Side-chain substitutions in a nanobody against a BPL/LPL catalytic domain

The target was a BPL/LPL catalytic domain-containing protein from Planctomycetota.

Target sequence: MTNDTCLPPAEVLIDHLPMDGAFNMALDEALLELAAEREHSIVRIYRWSEPTVSLGCFQARTGPVPPQFRSLPTVRRLSGGGAILHDQELTYSVVLPAQHAARHNPSGLYATVHGALIRLLGDCGAAALLRADHDVRLAAIRDAANAATPPANAEPFLCFLRGDPNDVVHGTGSKIIGSAQRRRRGVILQHGSILLRTSALAADLPGIQDLVPNFLLAEFTERLPAAVAAAVADRWTVRDVTAAELQRAEDIRGRSA

Starting nanobody, numbered sequentially along the chain: DVQLVESGGGLVQAGGSLRVSCAASGRTSIIAIMGWFRQAPGKEREFVAAIIWFDGKTYYADSVKGRFTISRDSAKNTVYLQMNSLKPEDTAVYYCAASNTFDLRSLSEEDFYNYWGQGTQVTVSS

Backbone model:
Amino acid sequence: MTNDTCLPPAEVLIDHLPMDGAFNMALDEALLELAAEREHSIVRIYRWSEPTVSLGCFQARTGPVPPQFRSLPTVRRLSGGGAILHDQELTYSVVLPAQHAARHNPSGLYATVHGALIRLLGDCGAAALLRADHDVRLAAIRDAANAATPPANAEPFLCFLRGDPNDVVHGTGSKIIGSAQRRRRGVILQHGSILLRTSALAADLPGIQDLVPNFLLAEFTERLPAAVAAAVADRWTVRDVTAAELQRAEDIRGRSA
Amino acid sequence: DVQLVESGGGLVQAGGSLRVSCAASGRTSIIAIMGWFRQAPGKEREFVAAIIWFDGKTYYADSVKGRFTISRDSAKNTVYLQMNSLKPEDTAVYYCAASNTFDLRSLSEEDFYNYWGQGTQVTVSS
Repeated sequence: MTNDTCLPPAEVLIDHLPMDGAFNMALDEALLELAAEREHSIVRIYRWSEPTVSLGCFQARTGPVPPQFRSLPTVRRLSGGGAILHDQELTYSVVLPAQHAARHNPSGLYATVHGALIRLLGDCGAAALLRADHDVRLAAIRDAANAATPPANAEPFLCFLRGDPNDVVHGTGSKIIGSAQRRRRGVILQHGSILLRTSALAADLPGIQDLVPNFLLAEFTERLPAAVAAAVADRWTVRDVTAAELQRAEDIRGRSA
Repeated sequence: DVQLVESGGGLVQAGGSLRVSCAASGRTSIIAIMGWFRQAPGKEREFVAAIIWFDGKTYYADSVKGRFTISRDSAKNTVYLQMNSLKPEDTAVYYCAASNTFDLRSLSEEDFYNYWGQGTQVTVSS
């Protein structure tokens, strides 16, 4: 009597080409809808064909859009949180079926996936940790040197300029991975942005390659799908997106017109 | 589809070394695991070694541990089998295999692998 097979298997979708934001969001939604009738998880790593702003599903704009973003394509995510600039980054996505054990603690999935990403970052030369762990470490360093409080920030438009305990940060405190979820009848979508390089459109957000010049990006990119899959399953198959998945995404795009 | 082409087989004396290669082409992005099997005359094909494509971890049959090393060059989509301290019992046709599935419990099972090469002969003389 073992519990070894309680995790559903995963299927990892191949990312061949960067796609526009409308497609990327439509496919995330299609996979979430289809998961209601599936018993496997889906893992997807994808890129954006152009700089794009994504807004959280309940995000209200409380101020003007910063000028550098006004001409960019803008899409709305299914997940919560604030605005994300998608430029010089990789996006990961997991969709977990209702029978996945994560349904009992969905907020714990952030640490689970981010923990796997931190390990992979370390293997590739980038020391990173959860913001909660970094803040404890930073407080200890400050107490030893001098008690100086950083200035309070106004709530920035880009959510990568805001802190969350589950953010992945470099030792400098710079946020390099942030994620958000959507939950629907036990099914969970979690997706997140992994910053690779500073965007010209957001000069105050360094990426991994800016912080770690000798970072092994090719190895990281190659291993990333498996690292995410291993966080949520003990076996998986790599495959293409199916015609049915593409059709569902296309139907969703048509509804959003 | 994935195509696998082995090379480097040949004749070698007992105690010697030989390296075989397997180049993958086609839809190589779907490869999760690559491995080597071998078949001696009159025998069933048996597992030799496997490498997990994403992290480079390696697994070996007990009969070859310490003597054989599987490795990869991801830039060339190529996997190698370095065979040292060769014995007459290592004489076989060596087959490269690949799977689009990751499952550590199935690495030694022929049916786990979706794609196979044509094989390369290794002969170890006494």

All structures and effects on binding described here came from computational prediction, not laboratory measurement.

Round 1 changed the binder's S to Y at position 29 (CDR1), F to W at position 54 (CDR2) and T to V at position 101 (CDR3). On the target, S29 had grazed I14 and V238, F54 had rested against A226, and T101 had hydrogen-bonded to T237. The variant's predicted binding was stronger than that of the starting design, and all three substitutions were kept. Y29 lay against and hydrogen-bonded to target D240, W54 covered R223, A226 and W236, and V101 packed against T237. The larger rings probably buried more surface, although no single substitution could be credited.

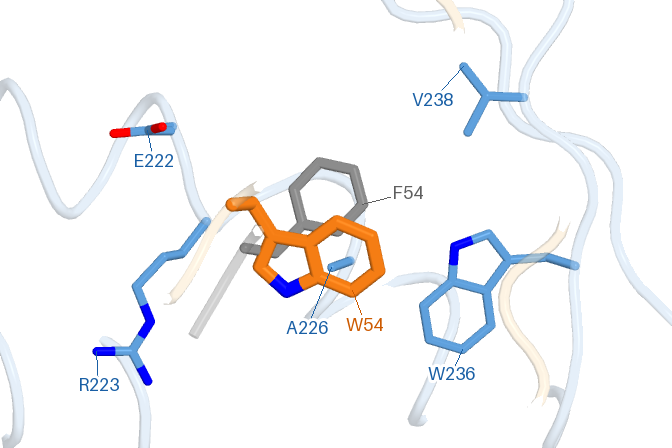
F to W at binder position 54, with the old side chain gray, the new one orange, and target E222, R223, A226, W236 and V238 blue. Throughout, dashed lines are the polar contacts of just the one model drawn; a bond that most other predictions lack is treated as absent in the text.

Round 2 changed V to N at position 101, where the binder's valine sat against target T237. The predicted interaction lost much of its strength relative to the best design so far, and no reliable pose emerged. Polarity alone seemed an unlikely cause, since threonine had been tolerated. Valine and threonine both branch at the beta carbon and favor an extended backbone, which may have suited the target's strand.

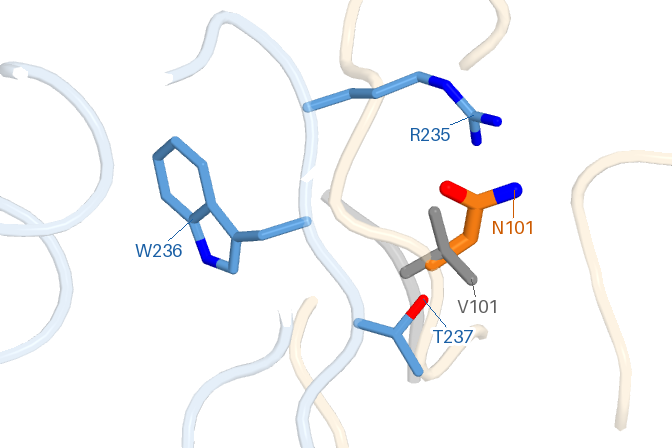
V to N at binder position 101, overlaid on the earlier pose, near target R235, W236 and T237.

Round 3 changed N to K at position 100 in CDR3. The asparagine had made a main-chain hydrogen bond with target V238, and its side chain also bonded to that residue's backbone. This variant was predicted to greatly underperform the best design so far and could not be placed with confidence. Long, charged lysine probably could not reproduce the short amide's bond.

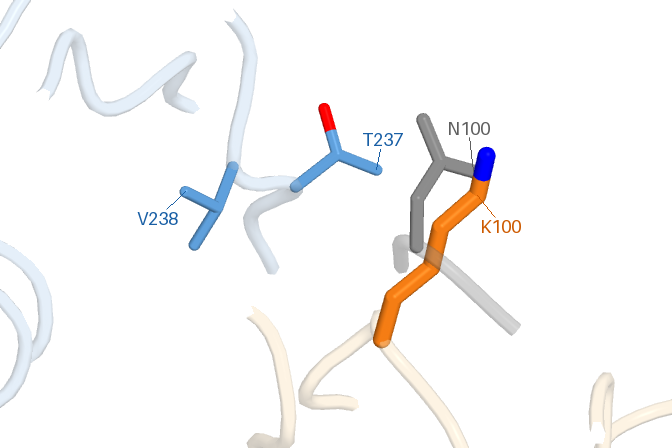
N to K at binder position 100, with target T237 and V238.

Round 4 changed F to V at position 102 in CDR3, where phenylalanine lay against target W236 and the two backbones shared a hydrogen bond. Carrying valine, the nanobody was expected to bind far worse than the best design so far, and its placement was uncertain. Valine can form the same backbone bond, so the missing ring was the likelier cause.

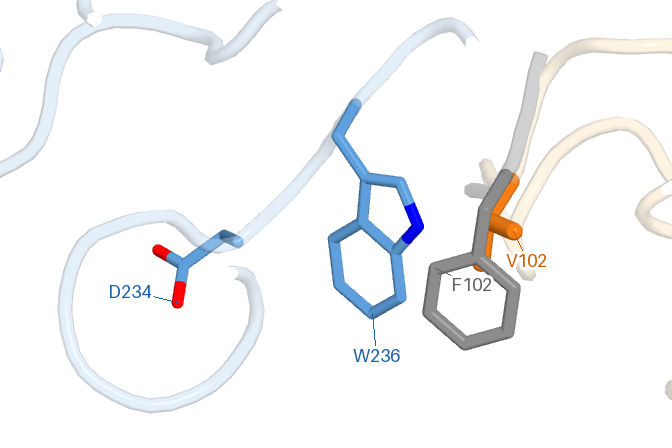
F to V at binder position 102, with target D234 and W236.

Round 5 changed Y to F at position 29, I to F at position 30 and N to R at position 100. Y29 had bonded to target D240, while I30 and N100 had contacted target V238. The variant was a much weaker predicted binder than the best design so far, with no dependable pose. Losing the tyrosine hydroxyl, adding bulk at 30 or losing the asparagine could each have contributed.

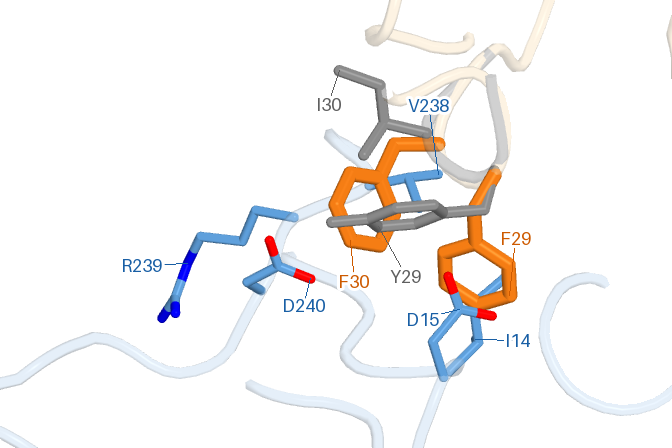
Y to F at binder position 29 and I to F at 30, overlaid on the earlier pose, near target I14, V238, R239 and D240.

Round 6 changed F to Y at position 102, the ring beside target W236. Compared with the best design so far, this produced tighter predicted binding, and the substitution was kept. Tyrosine preserved both the packing and the backbone bond with W236. No new contact explained the gain, though the hydroxyl may have suited a partly exposed site.

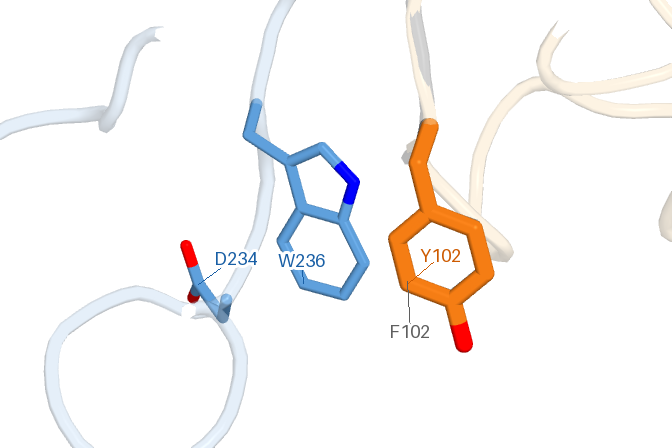
F to Y at binder position 102, with target D234 and W236.

Round 7 changed R to H at position 27 (CDR1), Y to I at position 102 and R to K at position 105 (CDR3). R27 had formed a salt bridge with target D240, Y102 had met W236, and R105 had stood near the target's like-charged R235. Computed binding was far weaker than in the best design so far, and the pose was unresolved. Mostly neutral histidine would replace a salt bridge poorly, and isoleucine lacks a ring, but these effects could not be separated.

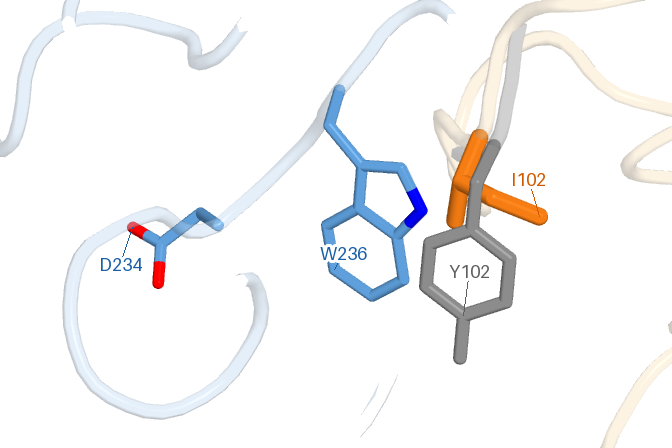
Y to I at binder position 102, with target D234 and W236.

Round 8 changed N to D at position 100, Y to F at position 102 and D to S at position 103, all in CDR3. The old residues had touched target V238, W236 and R235, respectively. The modelled interaction weakened sharply against the best design so far and yielded no trustworthy pose. Phenylalanine had been tolerated earlier, so suspicion fell on the other two substitutions. Aspartate lacks asparagine's hydrogen-bond donor, and serine removed a negative charge beside target R235.

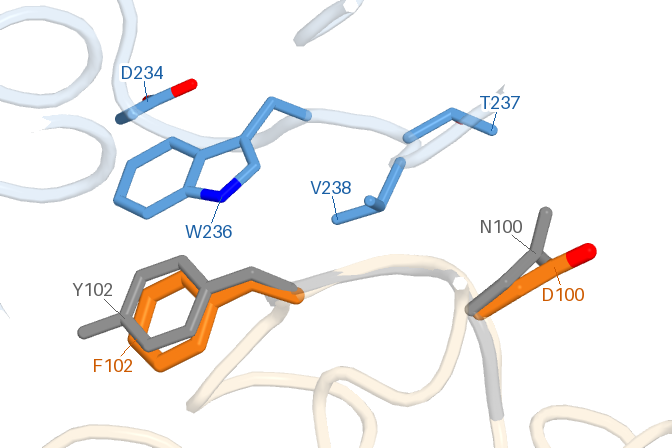
Y to F at binder position 102 and N to D at 100, overlaid on the earlier pose, near target D234, W236, T237 and V238.

Round 9 changed V to G at position 101, Y to R at position 102 and R to Q at position 105. The old residues had lain by target T237, W236 and R235, respectively. In the prediction, this nanobody fell far short of the best design so far and found no convincing position. Glycine may have loosened the loop, while arginine put a flexible, charged chain in place of the ring.

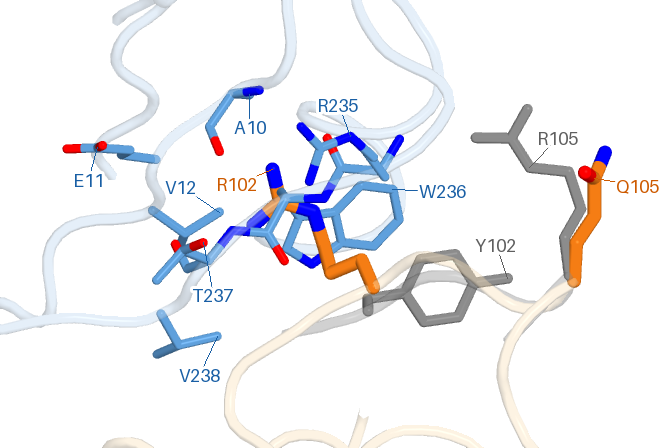
Y to R at binder position 102 and R to Q at 105, overlaid on the earlier pose, near target A10 to V12 and R235 to V238.

Round 10 changed I to L at position 30 in CDR1, where isoleucine rested on target V238. Carrying leucine, the nanobody was predicted to bind better than the best design so far, and the substitution was carried forward. L30 retained V238 and also reached target R239. Moving the branch one carbon outward probably improved the fit without adding bulk.

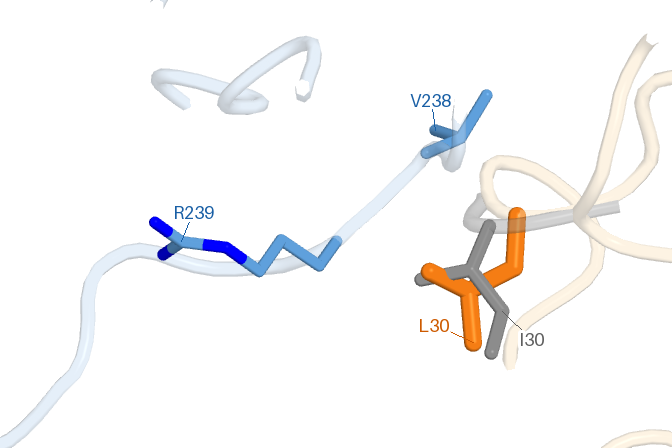
I to L at binder position 30, with target V238 and R239.

Round 11 changed D to Y at position 55 (CDR2), N to G at position 100 and R to Q at position 105. D55 had only brushed target R223, N100 had bonded to V238, and R105, still near R235, now formed a salt bridge with target D234. The variant was computed to be a far weaker binder than the best design so far and lacked a credible pose. Removing the amide and the salt bridge could account for this, leaving the effect of Y55 unknown.

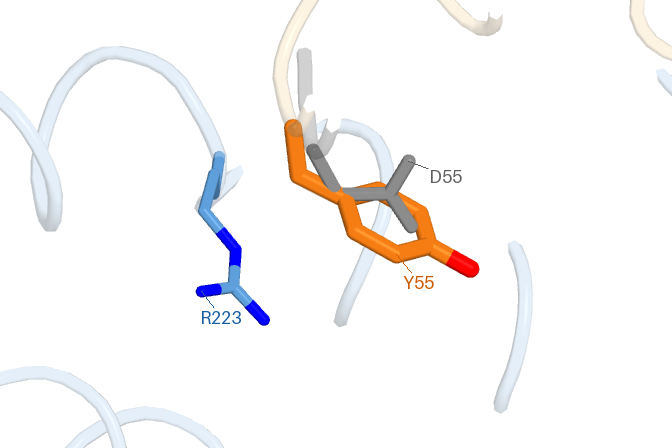
D to Y at binder position 55, overlaid on the earlier pose, near target R223.

Round 12 changed V to L at position 101, next to target T237. This produced much looser predicted binding than the best design so far. L101 still packed against T237, and the binder's W54 even gained a contact with target E222, so the contacts did not explain the loss. Leucine, like asparagine, lacks a beta branch, again suggesting that shape mattered more than hydrophobicity.

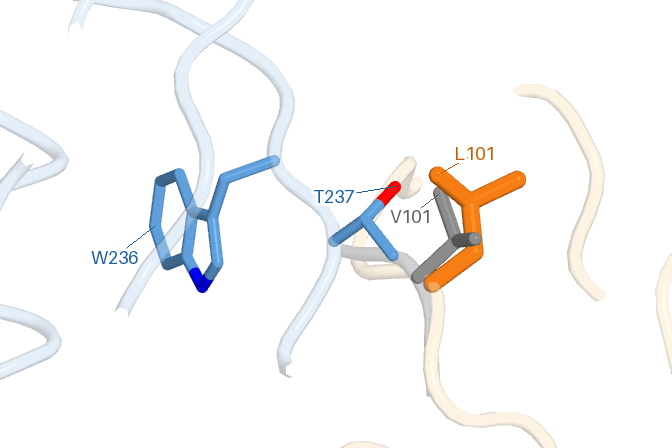
V to L at binder position 101, with target W236 and T237.

Round 13 changed N to Y at position 100, replacing the residue doubly bonded to target V238. Predicted binding was much weaker than in the best design so far, with no settled pose. Tyrosine can hydrogen-bond, but its hydroxyl probably lay too far out to stand in for the compact amide.

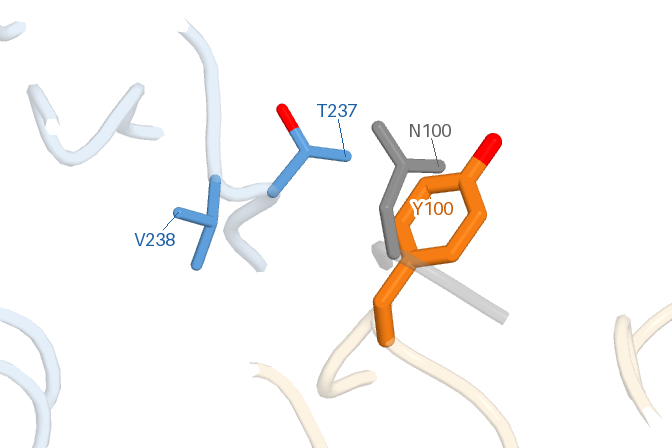
N to Y at binder position 100, with target T237 and V238.

Round 14 changed Y to R at position 29, N to A at position 100 and V to L at position 101. Y29 by then touched target I14 and H16 as well as D240, while N100 and V101 met target V238 and T237. The interaction was expected to lose considerable strength against the best design so far, and the binder could not be reliably positioned. L101 had been costly on its own, so little could be inferred about the other two substitutions.

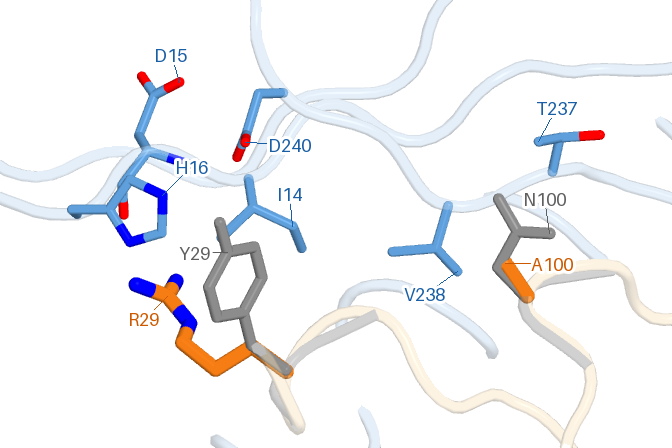
Y to R at binder position 29 and N to A at 100, overlaid on the earlier pose, near target I14, H16, T237, V238 and D240.

Round 15 changed N to D at position 100, Y to N at position 102 and D to Y at position 103, which had contacted target V238, W236 and R235, respectively. This nanobody was predicted to perform far below the best design so far, and its pose remained doubtful. An amide donor, a well-placed ring and a complementary charge were lost together, and any of them might have mattered.

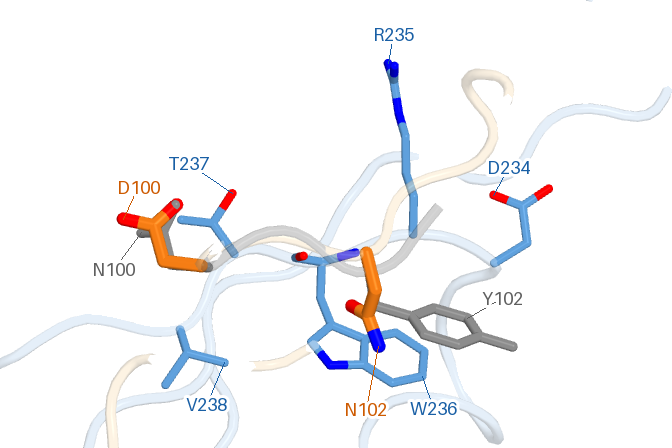
Y to N at binder position 102 and N to D at 100, overlaid on the earlier pose, near target D234 to V238.

Round 16 changed R to S at position 105, where arginine paired with target D234 while lying close to target R235. Carrying serine, the nanobody was predicted to bind worse than the best design so far. S105 made no lasting contact with the target, suggesting that the salt bridge had outweighed any repulsion from R235.

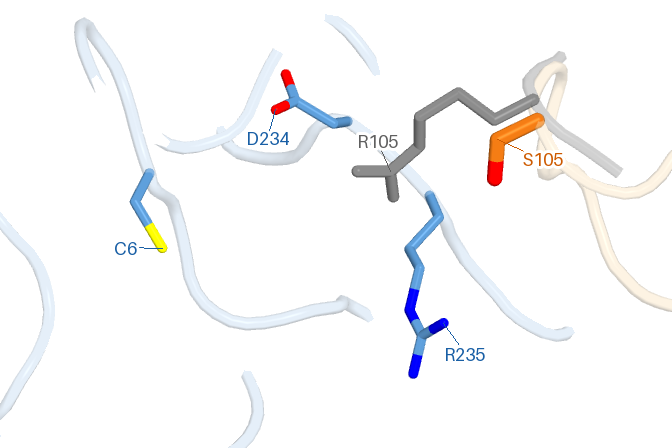
R to S at binder position 105, with target C6, D234 and R235.

The best design overall combined the substitutions from rounds 1, 6 and 10, giving Y29, L30, W54, V101 and Y102. It was predicted to bind far better than the starting nanobody, with a confidently modelled interface.

Final sequence: DVQLVESGGGLVQAGGSLRVSCAASGRTYLIAIMGWFRQAPGKEREFVAAIIWWDGKTYYADSVKGRFTISRDSAKNTVYLQMNSLKPEDTAVYYCAASNVYDLRSLSEEDFYNYWGQGTQVTVSS

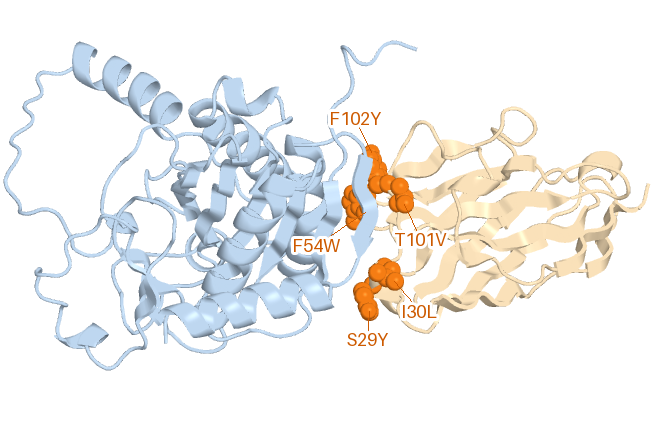
The whole final complex, with the target pale blue, the binder pale orange and side chains that differ from the start as orange spheres.

The predictions favored a binder whose CDR3 paired with the target's strand through backbone hydrogen bonds to W236 and V238. That pairing went with asparagine at binder position 100, a small beta-branched residue at 101, and an aromatic ring at 102, preferably tyrosine. They argued against replacing N100, placing leucine or asparagine at 101, or removing the ring at 102.

Around this core, the predictions favored leucine at binder position 30 against target V238 and R239, and arginine at 105 beside target D234, where shortening to serine was costly. The best design also placed large aromatics at 29, against the target's I14, H16 and D240, and at 54, against its helix at R223 and A226. Binder R27, framework R72 and D103 met the target's oppositely charged D240, E222 and R235, respectively. These last five positions were never varied alone, so their individual importance remained less certain.